# Mutational analysis of a minibinder against an EF-hand domain-containing protein

The target is an EF-hand domain-containing protein.

Target sequence: MAAGEQQSREYLERHGLPALLHRLAALLLYHRPERPRQFLIEALEAVRAARRGEAAMPGVLDEADAEAAFRMLDAAGRGFVTGRQCRAALTTLGLSTAELRVGDEEEVGLPAFKEEV

Starting binder sequence: SEEEVIERAEEIAEEAIELLEEEFGDLFSEDDVEISVWDGEGNVVLFELDFSENSKIPLGIMIVFLNEDDGSALVIIYFIDEDGELHDAVYHIN

In silico complex, binder last:
């Protein structure tokens, strides 16, 4: 089992599937759509179109996705998230954190959050 | 039947939450999570995990893939903790 599982994990990593699955799971958790299967179908169709060169790969988040993520992370409704939360969101979505200049305890409002993702 | 699939998936989900608590017990207690069916088609059931405000996990999802031949299941759980980090867990339940 361990050897076979390791080979399966290597196959998934080679084809970028763990990152895609993490991104899809995160989007589901951010949006909590009434129809999760339809939501996933549409997201996967956008990825497929981008890979065919028919459209640009969907960015990490459109503006609505970024707003949904912010609202989920800002559970207390304070109007901000922390830099740590912002960095974690970028990591979850497969984005670089190298240009994020916000300290881990620094407060990030919605407009700044949208610019960072 | 669809009802039988969902009933079995709910049994599996309860066991999977016990396993999740064993692995991530510093983040939540089993008594602090509510499991509800979000979607079910064929042998795949998606659950929403709603954690109480006393836990360090605001919410999660669970996907149960039932093997109709023997009743076993593959379970994948994703949740985001209070710091915004995504966690996953994979369990095989017989």
């Amino acid at each position: 089992m361990a050897a076979g599982e390791q080979q399966s994990r290597e196959y998934l990593e080679r084809h970028g599937l763990p990152a895609l699955l993490h991104r899809l799971a995160a989007l589901l958790l951010y949006h909590r759509p009434e129809r999760p299967r339809q939501f996933l179908i549409e997201a996967l169709e956008a990825v497929r179109a981008a890979r065919r060169g028919e459209a640009a790969m969907p960015g990490v988040l459109d503006e609505a996705d970024a707003e949904a993520a912010f609202r989920m992370l800002d559970a207390a409704g304070r109007g901000f998230v922390t830099g740590r939360q912002c960095r974690a969101a970028l990591t979850t979505l497969g984005l670089s954190t190298a240009e994020l200049r916000v300290g881990d305890e620094e407060e990030v409002g919605l407009p700044a959050f949208k610019e960072e993702v | 039947s669809e009802e039988e699939v969902i009933e079995r998936a709910e049994e599996i989900a309860e066991e999977a939450i016990e396993l999740l608590e064993e692995e991530f017990g510093d983040l939540f207690s089993e008594d602090d999570v509510e499991i509800s069916v979000w979607d079910g088609e064929g042998n795949v059931v998606l659950f929403e995990l709603d954690f109480s405000e006393n836990s360090k996990i605001p919410l999660g999802i669970m996907i149960v893939f039932l093997n109709e031949d023997d009743g076993s299941a593959l379970v994948i759980i994703y949740f985001i903790d209070e710091d915004g980090e995504l966690h996953d867990a994979v369990y095989h339940i017989n």

All structures and binding outcomes here are computational predictions, not measurements.

## 1. E48A

Binder E48, on strand 2, forms a salt bridge with target loop residue R32. Provided E48A is present, the binder's hold on the target is predicted to loosen. No reliable pose emerges, but loss of the charge pair is a plausible cause in this background. The starting design remains the parent sequence, the best so far and the basis for the next variant.

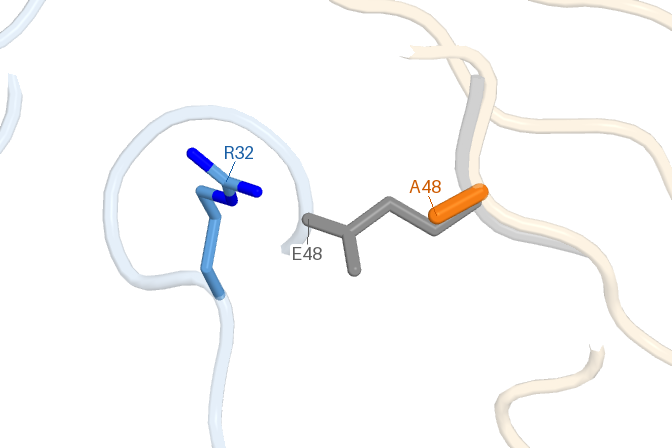
E48A overlaid on the parent pose, with the old side chain in gray, the new one in orange and target R32 in blue. These views use one predicted model apiece and draw its polar contacts as dashes; some don't hold up in repeat predictions, and the text doesn't count them.

## 2. L19E+E48L

Binder L19, on helix 1, has no consistent target contact, while E48 pairs with target R32. Should the binder carry L19E+E48L, its affinity is expected to fall. The variant cannot be placed with confidence. Leucine cannot form the salt bridge, and glutamate might disturb the binder's helix, but these effects cannot be separated. Neither mutation is kept.

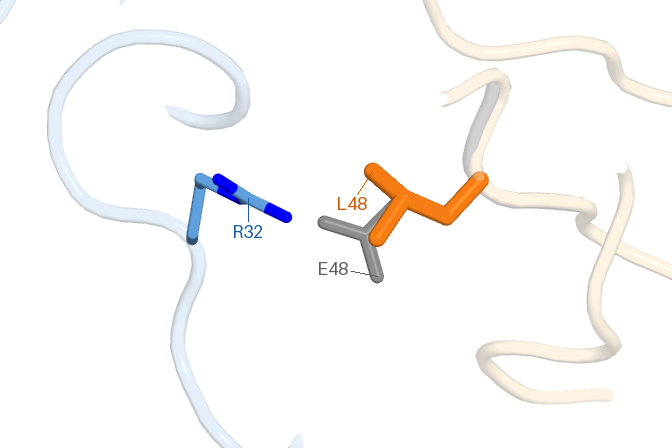
E48L overlaid on the parent pose, beside target R32.

## 3. E82S

Binder loop residue E82 makes a backbone hydrogen bond to target Q85. For the E82S variant, the computed result is parity with the parent sequence. Serine preserves the bond, probably because a main-chain interaction depends little on the side chain. E82 is retained.

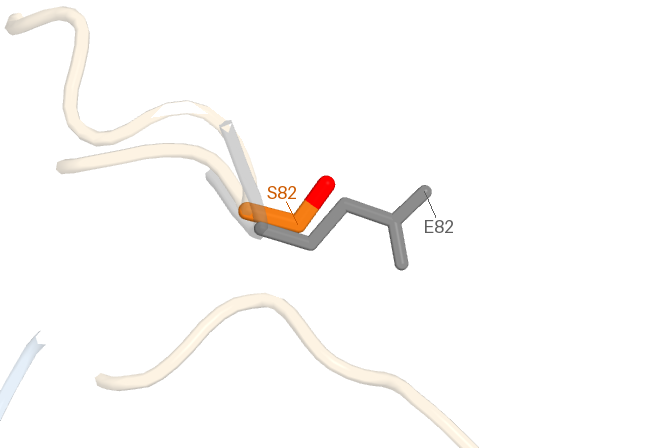
E82S, with no target residue near enough to be drawn.

## 4. D39L

Binder D39, on strand 1, rests against target P36 and R37 and forms a salt bridge with the arginine. Once D39L is made, the binder is predicted to grip the target more loosely than the parent sequence does. The bound arrangement is uncertain. A larger, uncharged side chain presumably suits the positive R37 less well, and D39 stays.

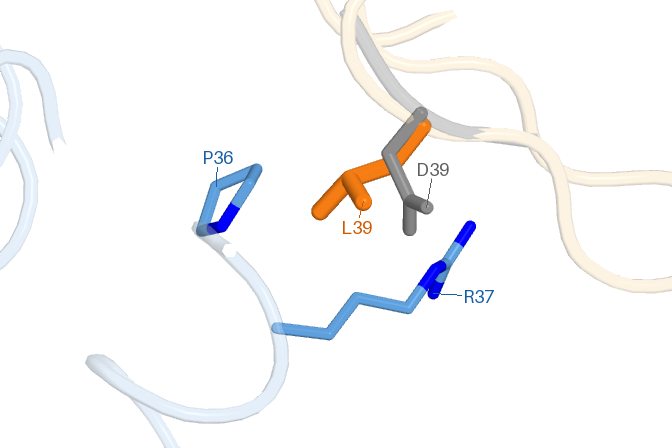
D39L superimposed on the parent pose, with target P36 and R37.

## 5. G84M

Binder G84, on strand 5, only grazes target L73, Q85, A88, A89 and T92. Per the model, G84M probably lowers affinity. No dependable pose is obtained. Glycine may let the strand approach these helical target residues closely, leaving too little room for methionine. The mutation is dropped.

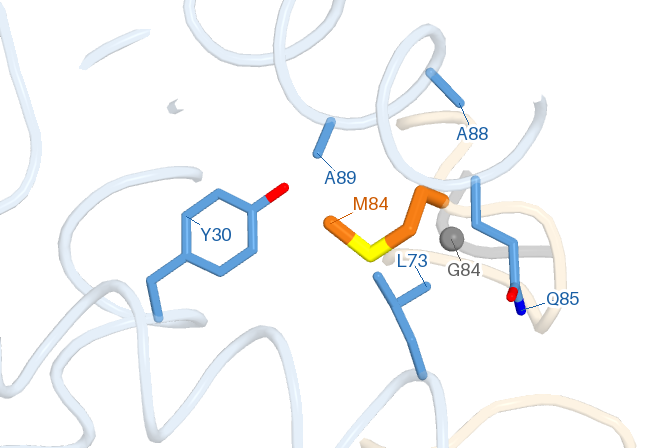
G84M among target Y30, L73, Q85, A88 and A89.

## 6. E41D+G84S

Binder E41, on strand 1, lies against target R37 in a salt bridge, and G84 skims the target surface around A88. Following E41D+G84S, predicted affinity decreases relative to the parent sequence. The new contacts cannot be assigned. The shorter aspartate may reach R37 poorly, or serine may crowd position 84, and this variant does not distinguish the two. The parent sequence is unchanged.

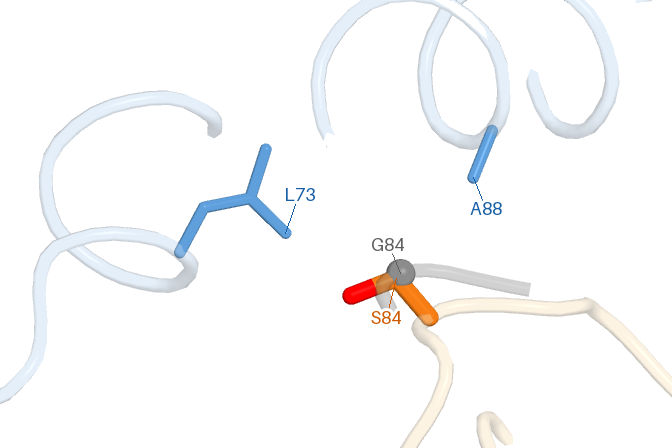
G84S with target L73 and A88.

## 7. E48M

Methionine replaces binder E48, the salt-bridge partner of target R32. With E48M present, the modelled hold on the target loosens. As with alanine and leucine, the pose is unresolved. Methionine has roughly the reach of glutamate, which suggests that length cannot substitute for charge in this parent sequence. E48 remains.

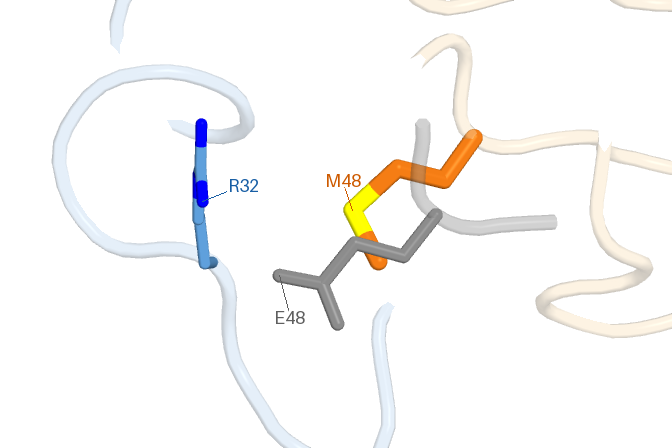
E48M next to target R32.

## 8. L59R

Binder L59, on strand 3, sits against target L29 and R32. Should the binder carry L59R, its affinity is predicted to rise. Arginine keeps both contacts, reaches target M72 and donates a hydrogen bond to the backbone of L29. Its aliphatic stem probably stands in for leucine while its polar tip adds an anchor, apparently outweighing the nearby positive charge of R32. L59R enters the parent sequence.

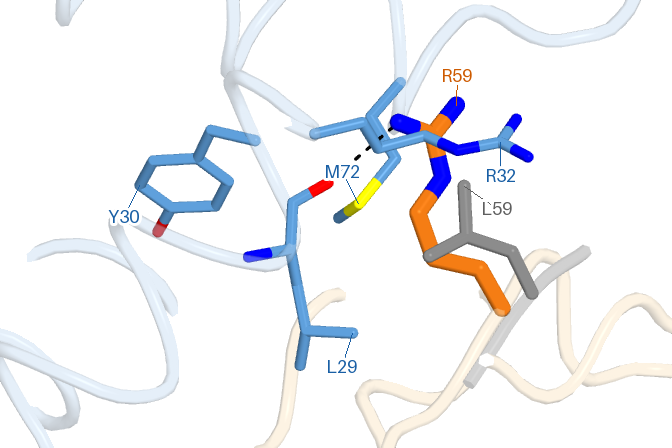
L59R with target L29, Y30, R32 and M72.

## 9. P58L

Binder P58, also on strand 3, contacts target M72. Modelled binding of the P58L variant shows a gain over the parent sequence. Leucine touches both M72 and L73 of the target, and binder E48 now packs against target R32. The longer nonpolar side chain may cover this hydrophobic patch better, and removing proline may also relax the strand. P58L is carried forward.

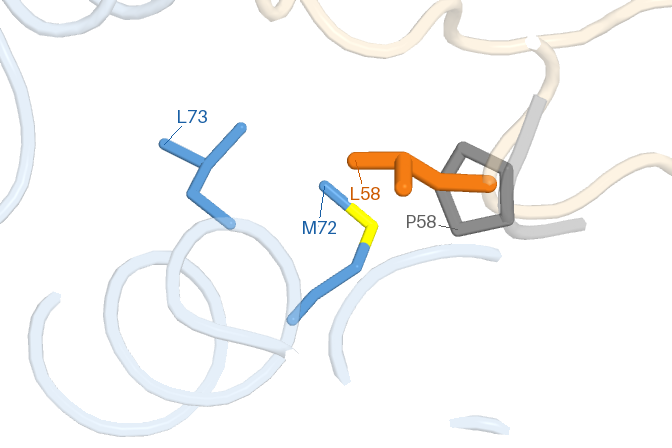
P58L beside target M72 and L73.

## 10. E85L+V90R

On binder strand 5, E85 makes only glancing contact with target A88, and V90 has no persistent partner on the target. Once E85L+V90R is made, the binder is expected to grip more tightly than the parent sequence does.

L85 settles against target T91, and binder G84 and L86 gain backbone hydrogen bonds to target T92, although binder L58 loses touch with target L73. R90 finds no stable contact. The pattern suggests that leucine helps seat the strand, but neither mutation is tested alone, so the gain belongs to the pair. Both are adopted.

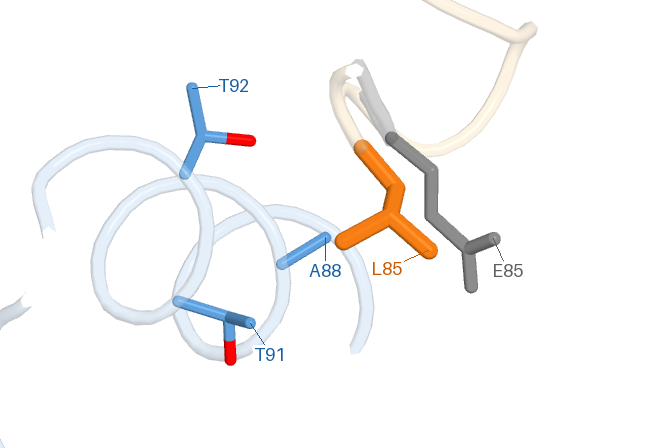
E85L with target A88, T91 and T92.

## 11. L86N

Binder L86, on strand 5, packs against target H22 and T92 and makes a backbone hydrogen bond to T92. According to the model, L86N probably lowers affinity. The binder adopts a different pose, in which N86 meets target F39. The polar amide likely cannot replace the nonpolar packing that supports the original arrangement. L86 is kept.

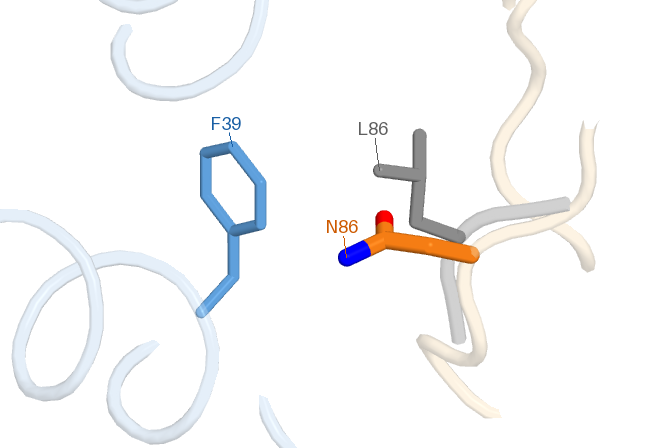
L86N near target F39, with the parent binder overlaid on the new pose.

## 12. L46I

Binder L46, on strand 2, leans on target P36. Following L46I, computed affinity is maintained at the level of the parent sequence. Isoleucine gives up that contact and only brushes target R37, suggesting that packing at this position contributes little. The mutation is not carried forward.

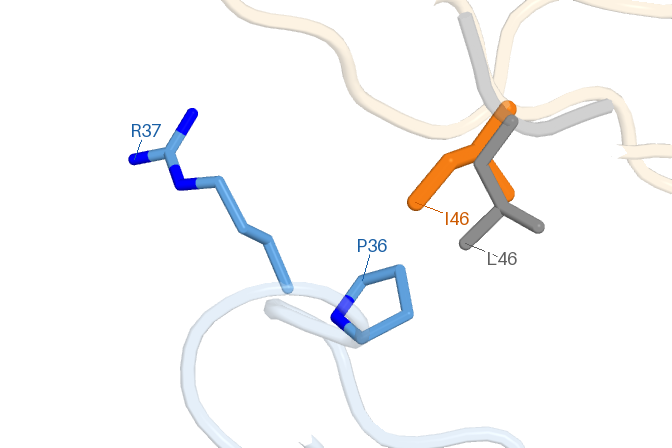
L46I with target P36 and R37.

## 13. I80L

Binder I80, on strand 4, nestles against target L29, Y30 and M72. Provided I80L is present, the predicted hold on the target stays about the same. Leucine contacts the same residues, so either isomer appears to suit this hydrophobic patch. Binder L58 loses its contact with target M72, and binder E82 its hydrogen bond to target Q85, without evident cost. I80 stays.

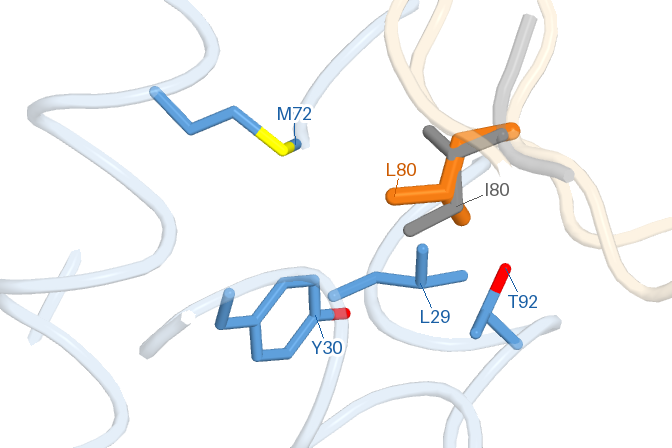
I80L among target L29, Y30, M72 and T92.

## 14. E41D

This mutation shortens binder E41, which packs and pairs with target R37. Should the binder carry E41D alone, its affinity is expected to hold steady. Aspartate still touches R37 but loses the salt bridge, which therefore seems dispensable here. This points to G84S as the likelier cause of the loss in variant 6, although the parent sequence has since changed. E41 is retained.

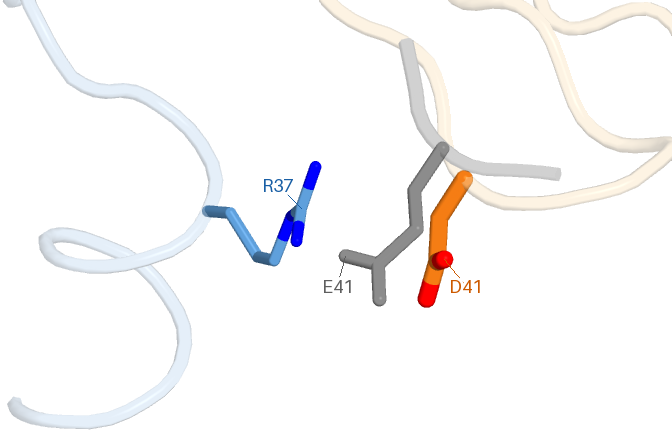
E41D beside target R37.

## 15. I61L

Binder I61, on strand 3, contacts A25 and L29 on a target helix. For the I61L variant, the predicted result is a gain in binding over the parent sequence. Leucine keeps L29 and exchanges A25 for target L28. Branching farther from the backbone may let it fit against this larger hydrophobic partner. I61L joins the parent sequence.

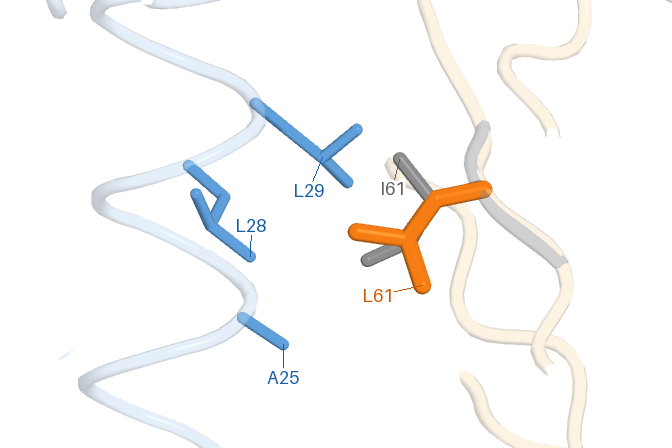
I61L with target A25, L28 and L29.

## 16. E48V+R90V

Binder E48 forms its salt bridge with target R32, while binder R90 now lies near the similarly charged target R9. Once E48V+R90V is made, the binder is modelled to grip about as tightly as the parent sequence does.

V48 scarcely reaches R32, and V90 has no lasting target contact. The earlier losses at position 48 arose in a different background: binder D50 also pairs with R32 in the present parent sequence and may cover for E48. Alternatively, relief of repulsion near R9 may offset a loss. Neither mutation is adopted.

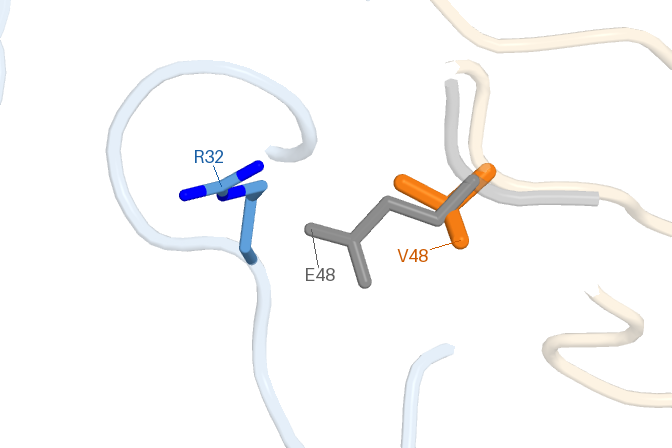
E48V next to target R32.

## 17. R59V

Binder R59 hydrogen-bonds to the backbone of target L29 and Y30 and lies against L29, R32 and M72. Per the model, R59V probably lowers affinity by a large margin. The pose shifts, and V59 contacts target L40 instead. Valine has neither the reach nor the side-chain donors of arginine, so the binder likely loses an anchor that sets its position. R59 is kept.

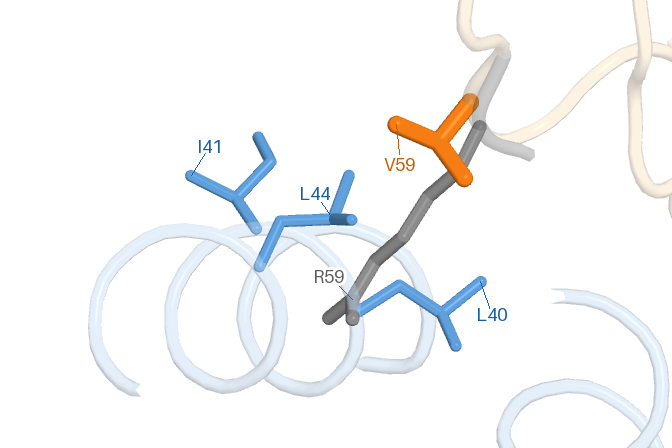
R59V with target L40, I41 and L44, the parent binder being overlaid on the new pose.

## Final design

The best design is variant 15, which carries P58L+L59R+I61L+E85L+V90R relative to the start. It is predicted to bind far better than the starting design, and its interface is modelled with confidence.

Final binder sequence: SEEEVIERAEEIAEEAIELLEEEFGDLFSEDDVEISVWDGEGNVVLFELDFSENSKILRGLMIVFLNEDDGSALVIIYFIDEDGLLHDARYHIN

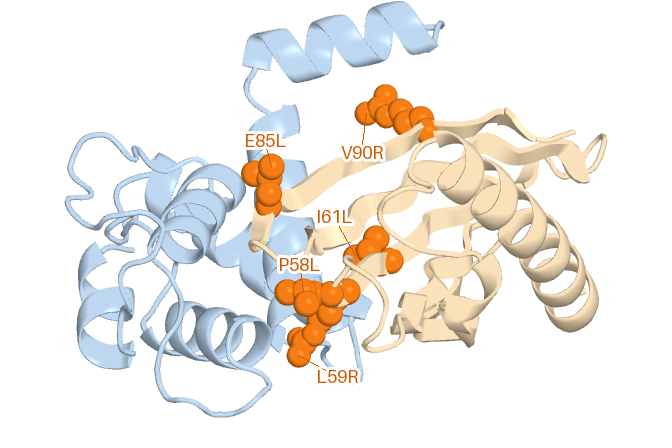
The final complex, with the target in pale blue, the binder in pale orange and the side chains that differ from the start as orange spheres.

## What the target wants from a binder

The predictions favor a sheet that lays aliphatic side chains over target L28, L29, Y30 and M72: leucine at binder positions 58 and 61, and isoleucine or leucine at 80. Beside these, position 59 does best with arginine, which combines packing with hydrogen bonds to the target backbone.

Along target T91 and T92, the favored binder strand has glycine at 84 and leucine at 85 and 86, although L85 is supported only in combination with R90. Near target R32 and R37, the predictions favor acidic binder residues, with D39 and E48 mattering in the starting background. Binder W38 contacts target L28, R32, P33 and P36 in both the starting and final designs, but its contribution is untested.

The changes to avoid are valine at binder position 59, a polar residue such as asparagine at 86, bulk at 84 and leucine at 39. Removing the charge at 48 is also risky, being tolerated only in the improved background together with R90V. E41D, L46I, I80L and E82S each leave predicted binding about the same.